The target was a stress-response A/B barrel domain-containing protein from Adineta steineri, and the sequence used may be one domain of it. The site lay on a largely helical face, bordered by loops and strands, that offered a mix of aromatic, polar and cysteine side chains. The binder was a nanobody of 123 residues.

Target sequence: MAQNCVVTGCQLPDSPCCSRYGFCGGTAEHCDPAHGCQSGCWPASNKTKLYHHCITFRYRPEVTQAQIDSVTKAYIDVGNKALINGKKYVKIAGGRTISTEGIESNFRNGFVLTFTSAADRFHFICCEKAHQDFGNFMGQYVTQTGYNVGFDFEEEISA

Starting nanobody: QVQLQESGGGLVQPGGSLRLSCAASGDTSNIYLMGWYRQAPGHQRELVAVKSRGPEEYYTESVKGRFTISRDNARKMVYLQMNSLKPEDTAVYYCNARVTIPRGGFREGYFYWGQGTQVTVSS

Here is the predicted structure of the unmutated complex.
Amino acid sequence: MAQNCVVTGCQLPDSPCCSRYGFCGGTAEHCDPAHGCQSGCWPASNKTKLYHHCITFRYRPEVTQAQIDSVTKAYIDVGNKALINGKKYVKIAGGRTISTEGIESNFRNGFVLTFTSAADRFHFICCEKAHQDFGNFMGQYVTQTGYNVGFDFEEEISA
Amino acid sequence: QVQLQESGGGLVQPGGSLRLSCAASGDTSNIYLMGWYRQAPGHQRELVAVKSRGPEEYYTESVKGRFTISRDNARKMVYLQMNSLKPEDTAVYYCNARVTIPRGGFREGYFYWGQGTQVTVSS
């Protein structure tokens, strides 16, 4: 059995791909470059994907519009503070609500965060200190639960 | 109210391997991330690896290619396979569970920690 296919490669036709863990196989876990395939991988797609994290906030009744605007500015600025290897990796667009249909459920501002890789999106969600610091800052203006709704999706664009 | 119990630590020679296990119990339905942190004497606790309920994984740079995190969602377990261990990997390793952000916000209360298990890499 190949214990480390990074060194030995994968020799069987039904198990051509070396997974991120050094085991040979033929599943997406072994073969997809997005899962960390090391050799014998599926071809890279010609299409580019963007990854979006959408989030909106509502606030305690006493919070002023000026305070909400400060939250808006702070979240957008996370895009300047969040770095991987000294490089910015997330674009953050956001602003006050302009909703007029009456279905916005009292959410007051909203944001779209855009990433060019799934790994960068996950890093931001799990592990980005600038994002965590923002959360601590905005926490003073919101209830303990029910203050946000988030929704993430992929966008496939032609190269 | 999540309780975490680590196991699998010990003494190992450089180049050796260990597998850490962590079992979650209590109110586990809202755990969306599980992971491992470590703390060496005189250092701050640092993130090692994080696993989502799905395919997403994160590793700190110093362990990429040597450590593998895995998760059994049905049994509420997370594992850390540590290969090619080095003396600088010596630390207390802590299991971590993070409860869904919308329910817990960004406050301290949505991070749960185990008691820690000692890993020592020494010749």

Residues are numbered sequentially along each chain, not by an antibody scheme. All structures and outcomes here were computed, and none was measured at the bench.

At the start, the nanobody's L33 in CDR1 and V50, S52, E56 and Y58 in CDR2 gathered around target F122, and E56 also formed a salt bridge with target R121. Framework L47 rested against target C127. In CDR3, R98 hydrogen-bonded to the backbone of target C126, and F106 lay on target G135. Each variant carried several nanobody edits and was compared with the working design, the best one up to that point.

## Variant 1

Y58W/F106L/E108Y was predicted to boost binding. In CDR2, W58 kept the tyrosine's contacts with target F122, H123, C126 and C127 and added a hydrogen bond to H123, as an indole can offer both a broad face and a donor. In CDR3, L106 gave up target G135 and only grazed Y147, while position 108 had no stable partner before or after. The pose moved, and the nanobody's Y110 gained a hydrogen bond to target Q144. The new hydrogen bonds may have helped, though no edit could be credited alone. All three went into the working design.

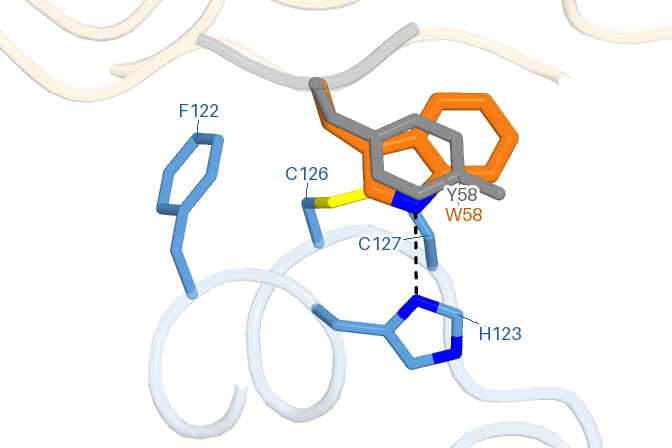
Y58W beside target F122, H123, C126 and C127, with the old side chain gray, the new one orange and target residues blue. These views use one predicted model apiece and draw its polar contacts as dashes; the text counts only contacts that most of the models share.

## Variant 2

R98Y/R103D, both in CDR3, was predicted to diminish binding. D103 removed a positive charge from near target R58, kept the backbone hydrogen bond to target G146 and settled against T145, which looked chemically sensible. Y98, however, lost the arginine's hydrogen bond to target C126 and found no lasting replacement. The nanobody moved, bringing L106 onto target I125 but costing W58 its hydrogen bond to H123 and its contact with both cysteines. Those losses probably outweighed any relief of repulsion, and the edits were dropped.

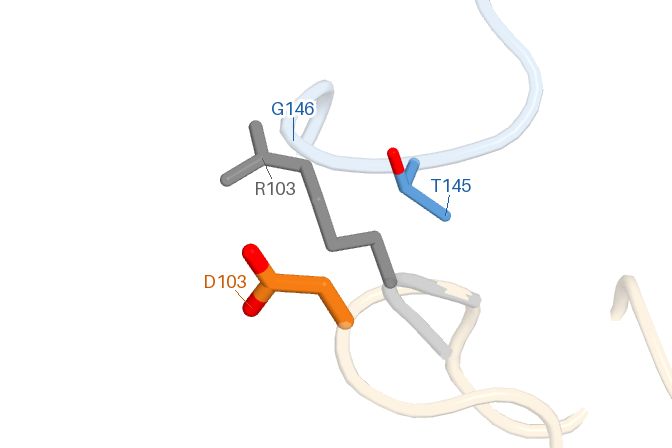
R103D near target T145 and G146, with the old binder laid onto the new pose.

## Variant 3

Predicted binding was diminished by E57A/R98K/R107F. Position 57 in CDR2 only brushed target F122 with either side chain. K98 traded the hydrogen bond to target C126 for a faint contact. F107 in CDR3 spread over target H131, F134 and G135, but the arginine's backbone hydrogen bond with target Y147 disappeared, as did the bond from the nanobody's Y110 to Q144 when the pose changed. Extra nonpolar contact apparently did not repay the polar losses. The working design stood.

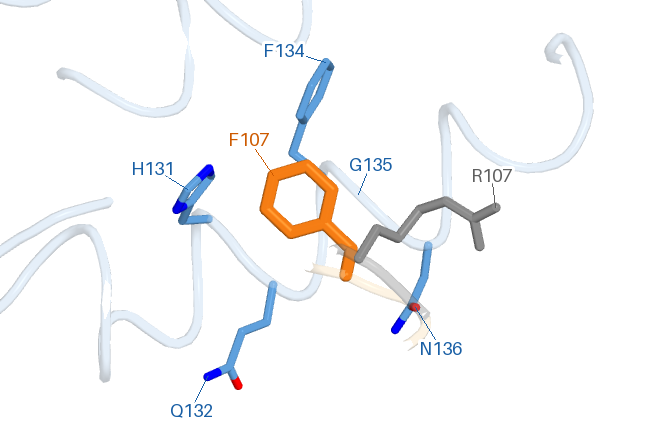
R107F near target H131, F134 and G135, with the old binder laid onto the new pose.

## Variant 4

With L33I/G104M, binding was predicted to diminish. I33 in CDR1 met target F122 and C126 just as leucine had, and position 104 in CDR3 swapped a slight contact with target N148 for one with Q144. The clearer change lay elsewhere: in an altered pose, W58 lost target F122, C126 and its hydrogen bond to H123. Replacing glycine may have restricted the loop, but the contacts did not reveal which edit moved the nanobody. Neither was kept.

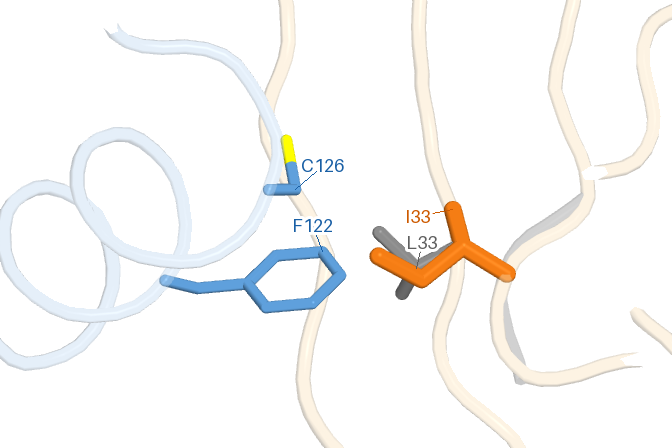
L33I beside target F122 and C126, with the old binder laid onto the new pose.

## Variant 5

W58Y/Y108E/G109Y was predicted to diminish binding sharply. No reliable placement emerged, so there were no new contacts to read. W58 had covered target F122, H123, C126 and C127, whereas CDR3 positions 108 and 109 had no consistent partners. Two edits restored starting residues, which cast some suspicion on the bulky replacement of G109, although undoing W58 could also have mattered. The variant was set aside.

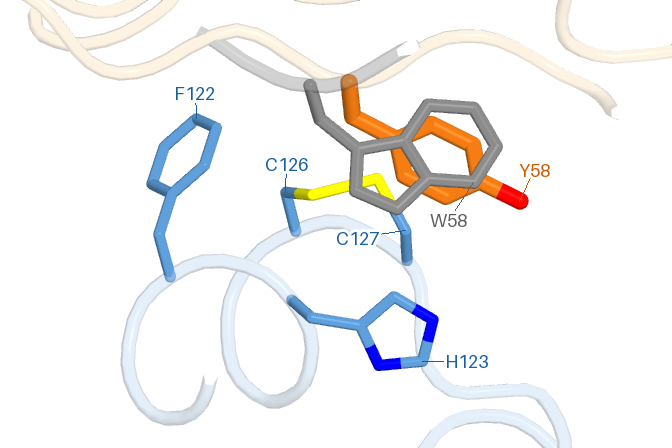
W58Y with target F122, H123, C126 and C127.

## Variant 6

A boost in binding was predicted for L33V/E56D/R103G. The smaller V33 stayed on target F122 but left C126, which the neighboring Y32 picked up. D56 also stayed on F122, without the salt bridge to R121 in this structure. G103 removed the like charge near target R58, gave up the backbone hydrogen bond to G146 and only skimmed that loop. As the pose adjusted, W58 gained target A119 while losing F122, C126 and its hydrogen bond to H123, so those contacts were evidently not indispensable. Less repulsion and a more flexible CDR3 might explain a gain that the contacts alone did not. All three edits were carried forward.

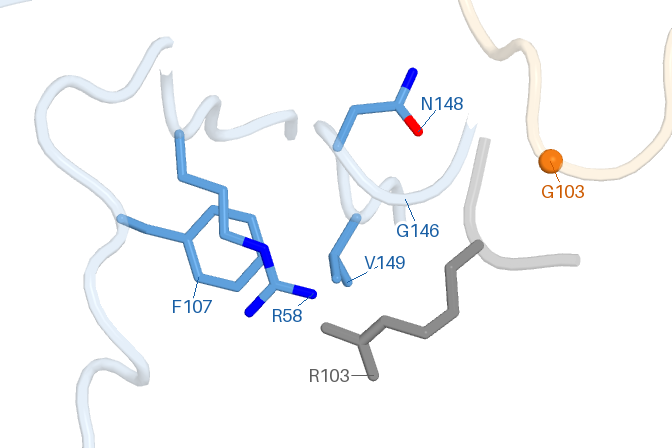
R103G near target R58, G146, N148 and V149.

## Variant 7

R98K/G103R/Y108E left predicted binding essentially unchanged. K98 lay against target C126 instead of hydrogen-bonding to it, and the nanobody's Y32 lost that cysteine. R103 brushed the target from Q144 to V149, while position 108 exchanged a marginal contact with target I125 for one with N136. The return of arginine without a net penalty suggested that charge at 103 was not decisive, unless another edit compensated. Nothing was adopted.

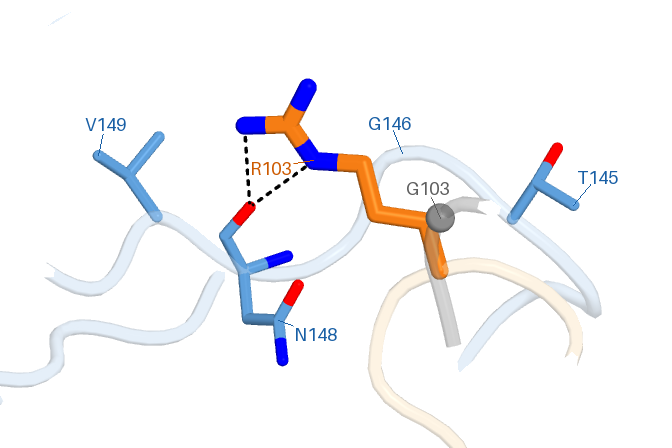
G103R alongside target T145, G146, N148 and V149.

## Variant 8

R98K/Y108F was predicted to boost binding. K98 again replaced a hydrogen bond with side-chain contact at target C126. Where Y108 had hardly reached target I125, F108 nestled against G139, V142, Q144 and Y147. A ring without a hydroxyl plausibly suited this partly nonpolar patch, where glycine leaves the helix surface open. The nanobody also gained contacts from Y32 to target I125, L106 to C126 and R107 to M138. Since R98K had appeared earlier without a net gain, F108 was the likelier contributor, though it was not tested alone. Both edits joined the working design.

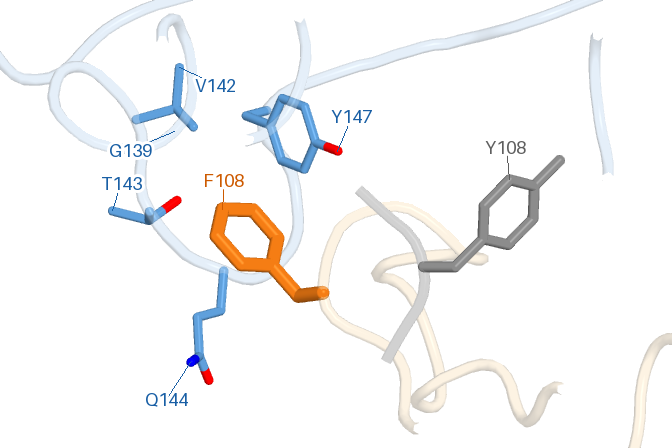
Y108F near target G139, V142, Q144 and Y147, with the old binder laid onto the new pose.

## Variant 9

For Y32H/E57D/F108L, predicted binding diminished steeply, and the complex could not be modelled with confidence. Y32 had lain across target I125 and C126, and F108 had occupied the patch around V142 and Y147, while E57 had only fringed A119 and F122. Shrinking both aromatic side chains may have loosened CDR1 and CDR3 together. The edits were discarded.

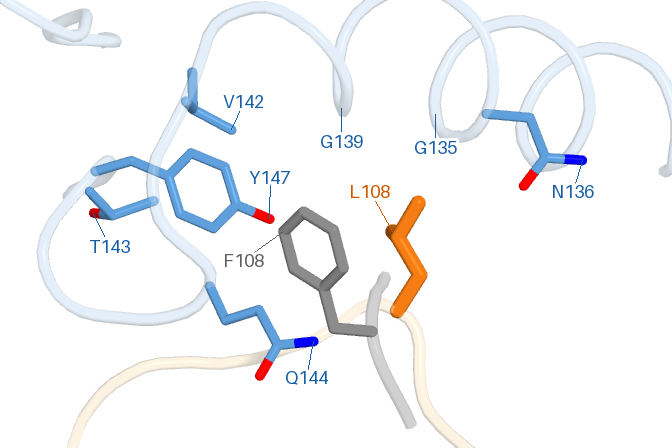
F108L near target G139, V142, Q144 and Y147, with the variant laid onto the earlier design's pose.

## Variant 10

S52G/F111W made little difference to predicted binding. Without its side chain, position 52 in CDR2 kept only a light contact with target F122. In CDR3, F111 had rested on target Q132, whereas the larger W111 merely grazed Q132 and C126. Both original contacts therefore seemed secondary, and the working design stayed as it was.

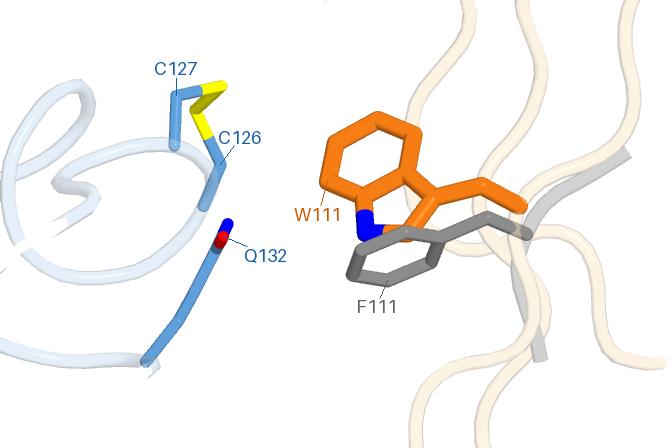
F111W near target C126, C127 and Q132.

## Variant 11

S52N/D56N was predicted to diminish binding greatly. Both asparagines remained against target F122. In the working design, however, D56 by now formed a salt bridge with target R121, which the similarly shaped but neutral N56 could not. Farther away, the nanobody's Y32 lost target I125 and C126, and R107 lost M138. The missing charge was the most plausible cause, and neither edit was retained.

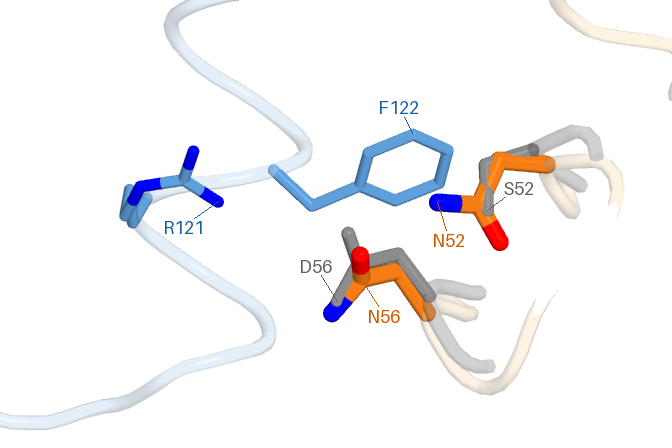
D56N and S52N beside target R121 and F122.

## Variant 12

Predicted binding held about level with S52N/G103E/R107W. N52 again sat on target F122, and its tolerance here pointed toward D56N as the problem in variant 11. E103 made firmer contact with target T145 than glycine had. R107 had lain along target F57, G135, M138 and Y147 while hydrogen-bonding to H131 and Y147. W107 lost those bonds but covered the same residues and F134, so broad contact with an aromatic-rich groove may have made up the difference. The working design was unchanged.

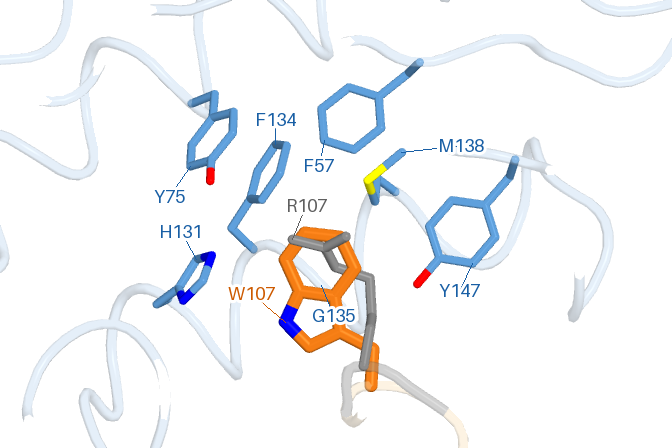
R107W among target F57, H131, F134, G135, M138 and Y147.

## Variant 13

S52V/I101T/R107K brought a large predicted drop in binding, with no dependable pose. V52 put a branched side chain where serine had met target F122. T101 shortened the CDR3 side chain that had leaned on target Q144, and K107 lacked the flat guanidinium group with which arginine had bonded to H131 and Y147. Any of these could have contributed, and none was kept.

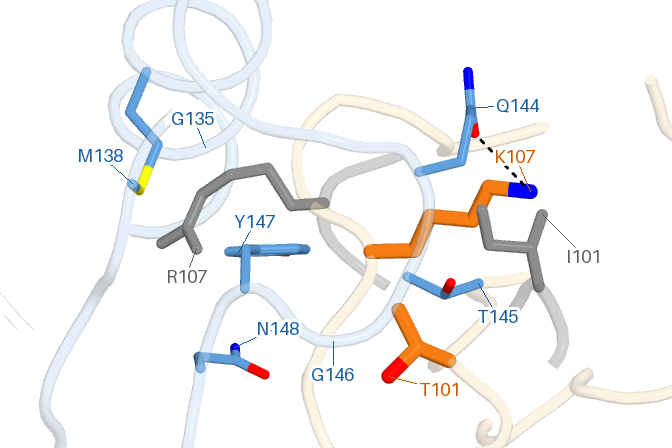
R107K and I101T near target G135, M138, Q144 and Y147.

## Variant 14

Binding was predicted to diminish severely with S52L/G103I. The placement was too uncertain to interpret. Serine had fitted against target F122, and glycine had skirted T145 and G146. Position 103 had already accepted long polar side chains, so size alone seemed an unlikely explanation there. Branched nonpolar residues may have suited one or both positions poorly. The variant was dropped.

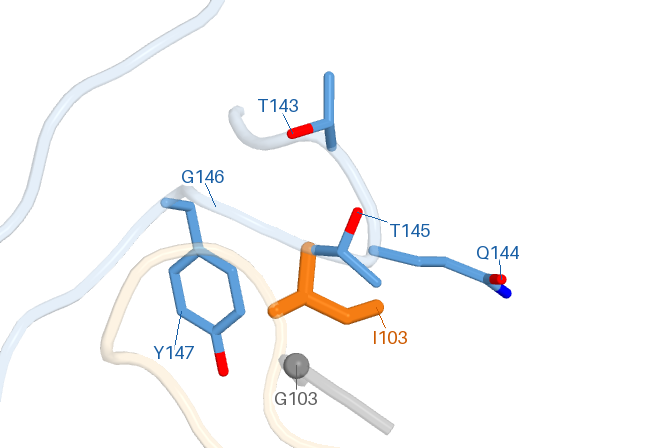
G103I near target Q144, T145, G146 and Y147, with the variant laid onto the earlier design's pose.

## Variant 15

W58S/G103N/F108N was predicted to diminish binding by a wide margin. S58 met target F122 in place of the tryptophan's A119 and H123, and N103 rested on target G146. N108 kept no steady hold on the target, vacating the phenylalanine's patch. In the displaced pose, the nanobody's L106 gained target H131, but Y32 and L106 lost C126 and R107 lost M138. Small polar residues probably could not replace the two rings, and the edits went no further.

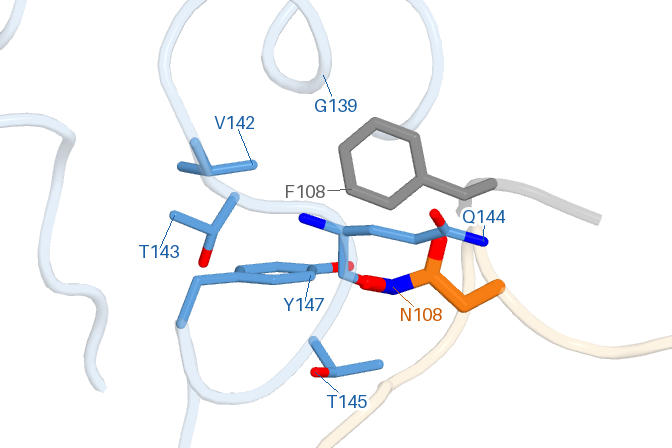
F108N near target G139, V142, Q144 and Y147.

## Variant 16

D56G/G103E greatly diminished predicted binding and left no trustworthy arrangement of the complex. G56 removed the side chain that had paired with target R121 and touched F122. E103, beside the target's T145 loop, had been tolerated in variant 12. As in variant 11, the evidence thus pointed toward losing the acid at 56. The working design kept D56 and G103.

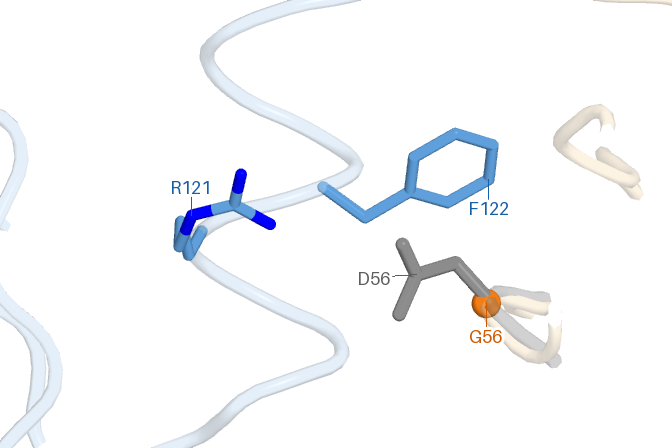
D56G near target R121 and F122, with the variant laid onto the earlier design's pose.

## Variant 17

W58Y/G104D/R107K was predicted to diminish binding. Y58 kept target A119 and H123 and added I84, while D104 stayed as peripheral as glycine. K107 lost the arginine's hydrogen bonds and close fit, only brushing target I55, Y147 and N148. The nanobody's F108 slid from target G139 and V142 toward H131 and Q132, and L106 left C126. Positive charge alone apparently did not hold position 107 in its groove, although the other edits may have contributed. None was adopted.

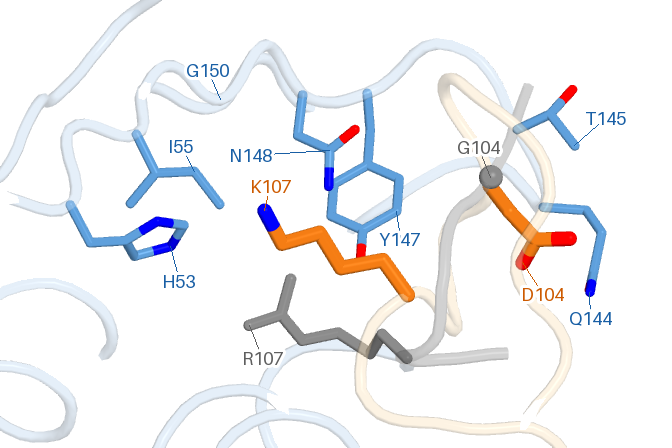
R107K and G104D near target I55, Q144, T145, Y147 and N148.

## The resulting design

The best design was variant 8, which differed from the start by L33V/E56D/Y58W/R98K/R103G/F106L/E108F. It was predicted to bind far better than the starting nanobody, with a confidently modelled interface.

Final sequence: QVQLQESGGGLVQPGGSLRLSCAASGDTSNIYVMGWYRQAPGHQRELVAVKSRGPDEWYTESVKGRFTISRDNARKMVYLQMNSLKPEDTAVYYCNAKVTIPGGGLRFGYFYWGQGTQVTVSS

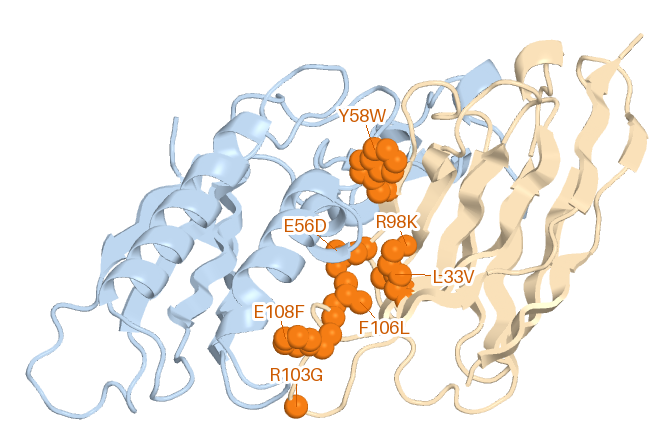
The whole final complex, with the target pale blue, the nanobody pale orange and side chains that differ from the start shown as orange spheres.

## What the target wanted

The predictions favored a binder that held two neighboring regions. Around target F122, I125, C126 and C127, they favored largely nonpolar contact from the nanobody's Y32, V33, L47, V50, K98 and L106. They also favored an acid at 56 facing target R121 and a large aromatic at 58 against A119 and H123.

In the second region, the predictions favored a long or broad side chain with a flat group at nanobody position 107, arginine or possibly tryptophan, for the groove lined by target F57, H131, M138 and Y147. Beside it, phenylalanine at 108 suited target G139, V142, Q144 and Y147, with I101 also resting on Q144. Nanobody position 103 accepted glycine, arginine or glutamate, and 52 accepted small or polar residues.

The changes to avoid were neutralizing 56, shrinking the rings at 32, 58 and 108, putting lysine at 107 or a branched nonpolar residue at 52, and replacing the glycines at 104 and 109. Because edits always came in groups, these remained inferences from predictions, best supported for the acid at 56.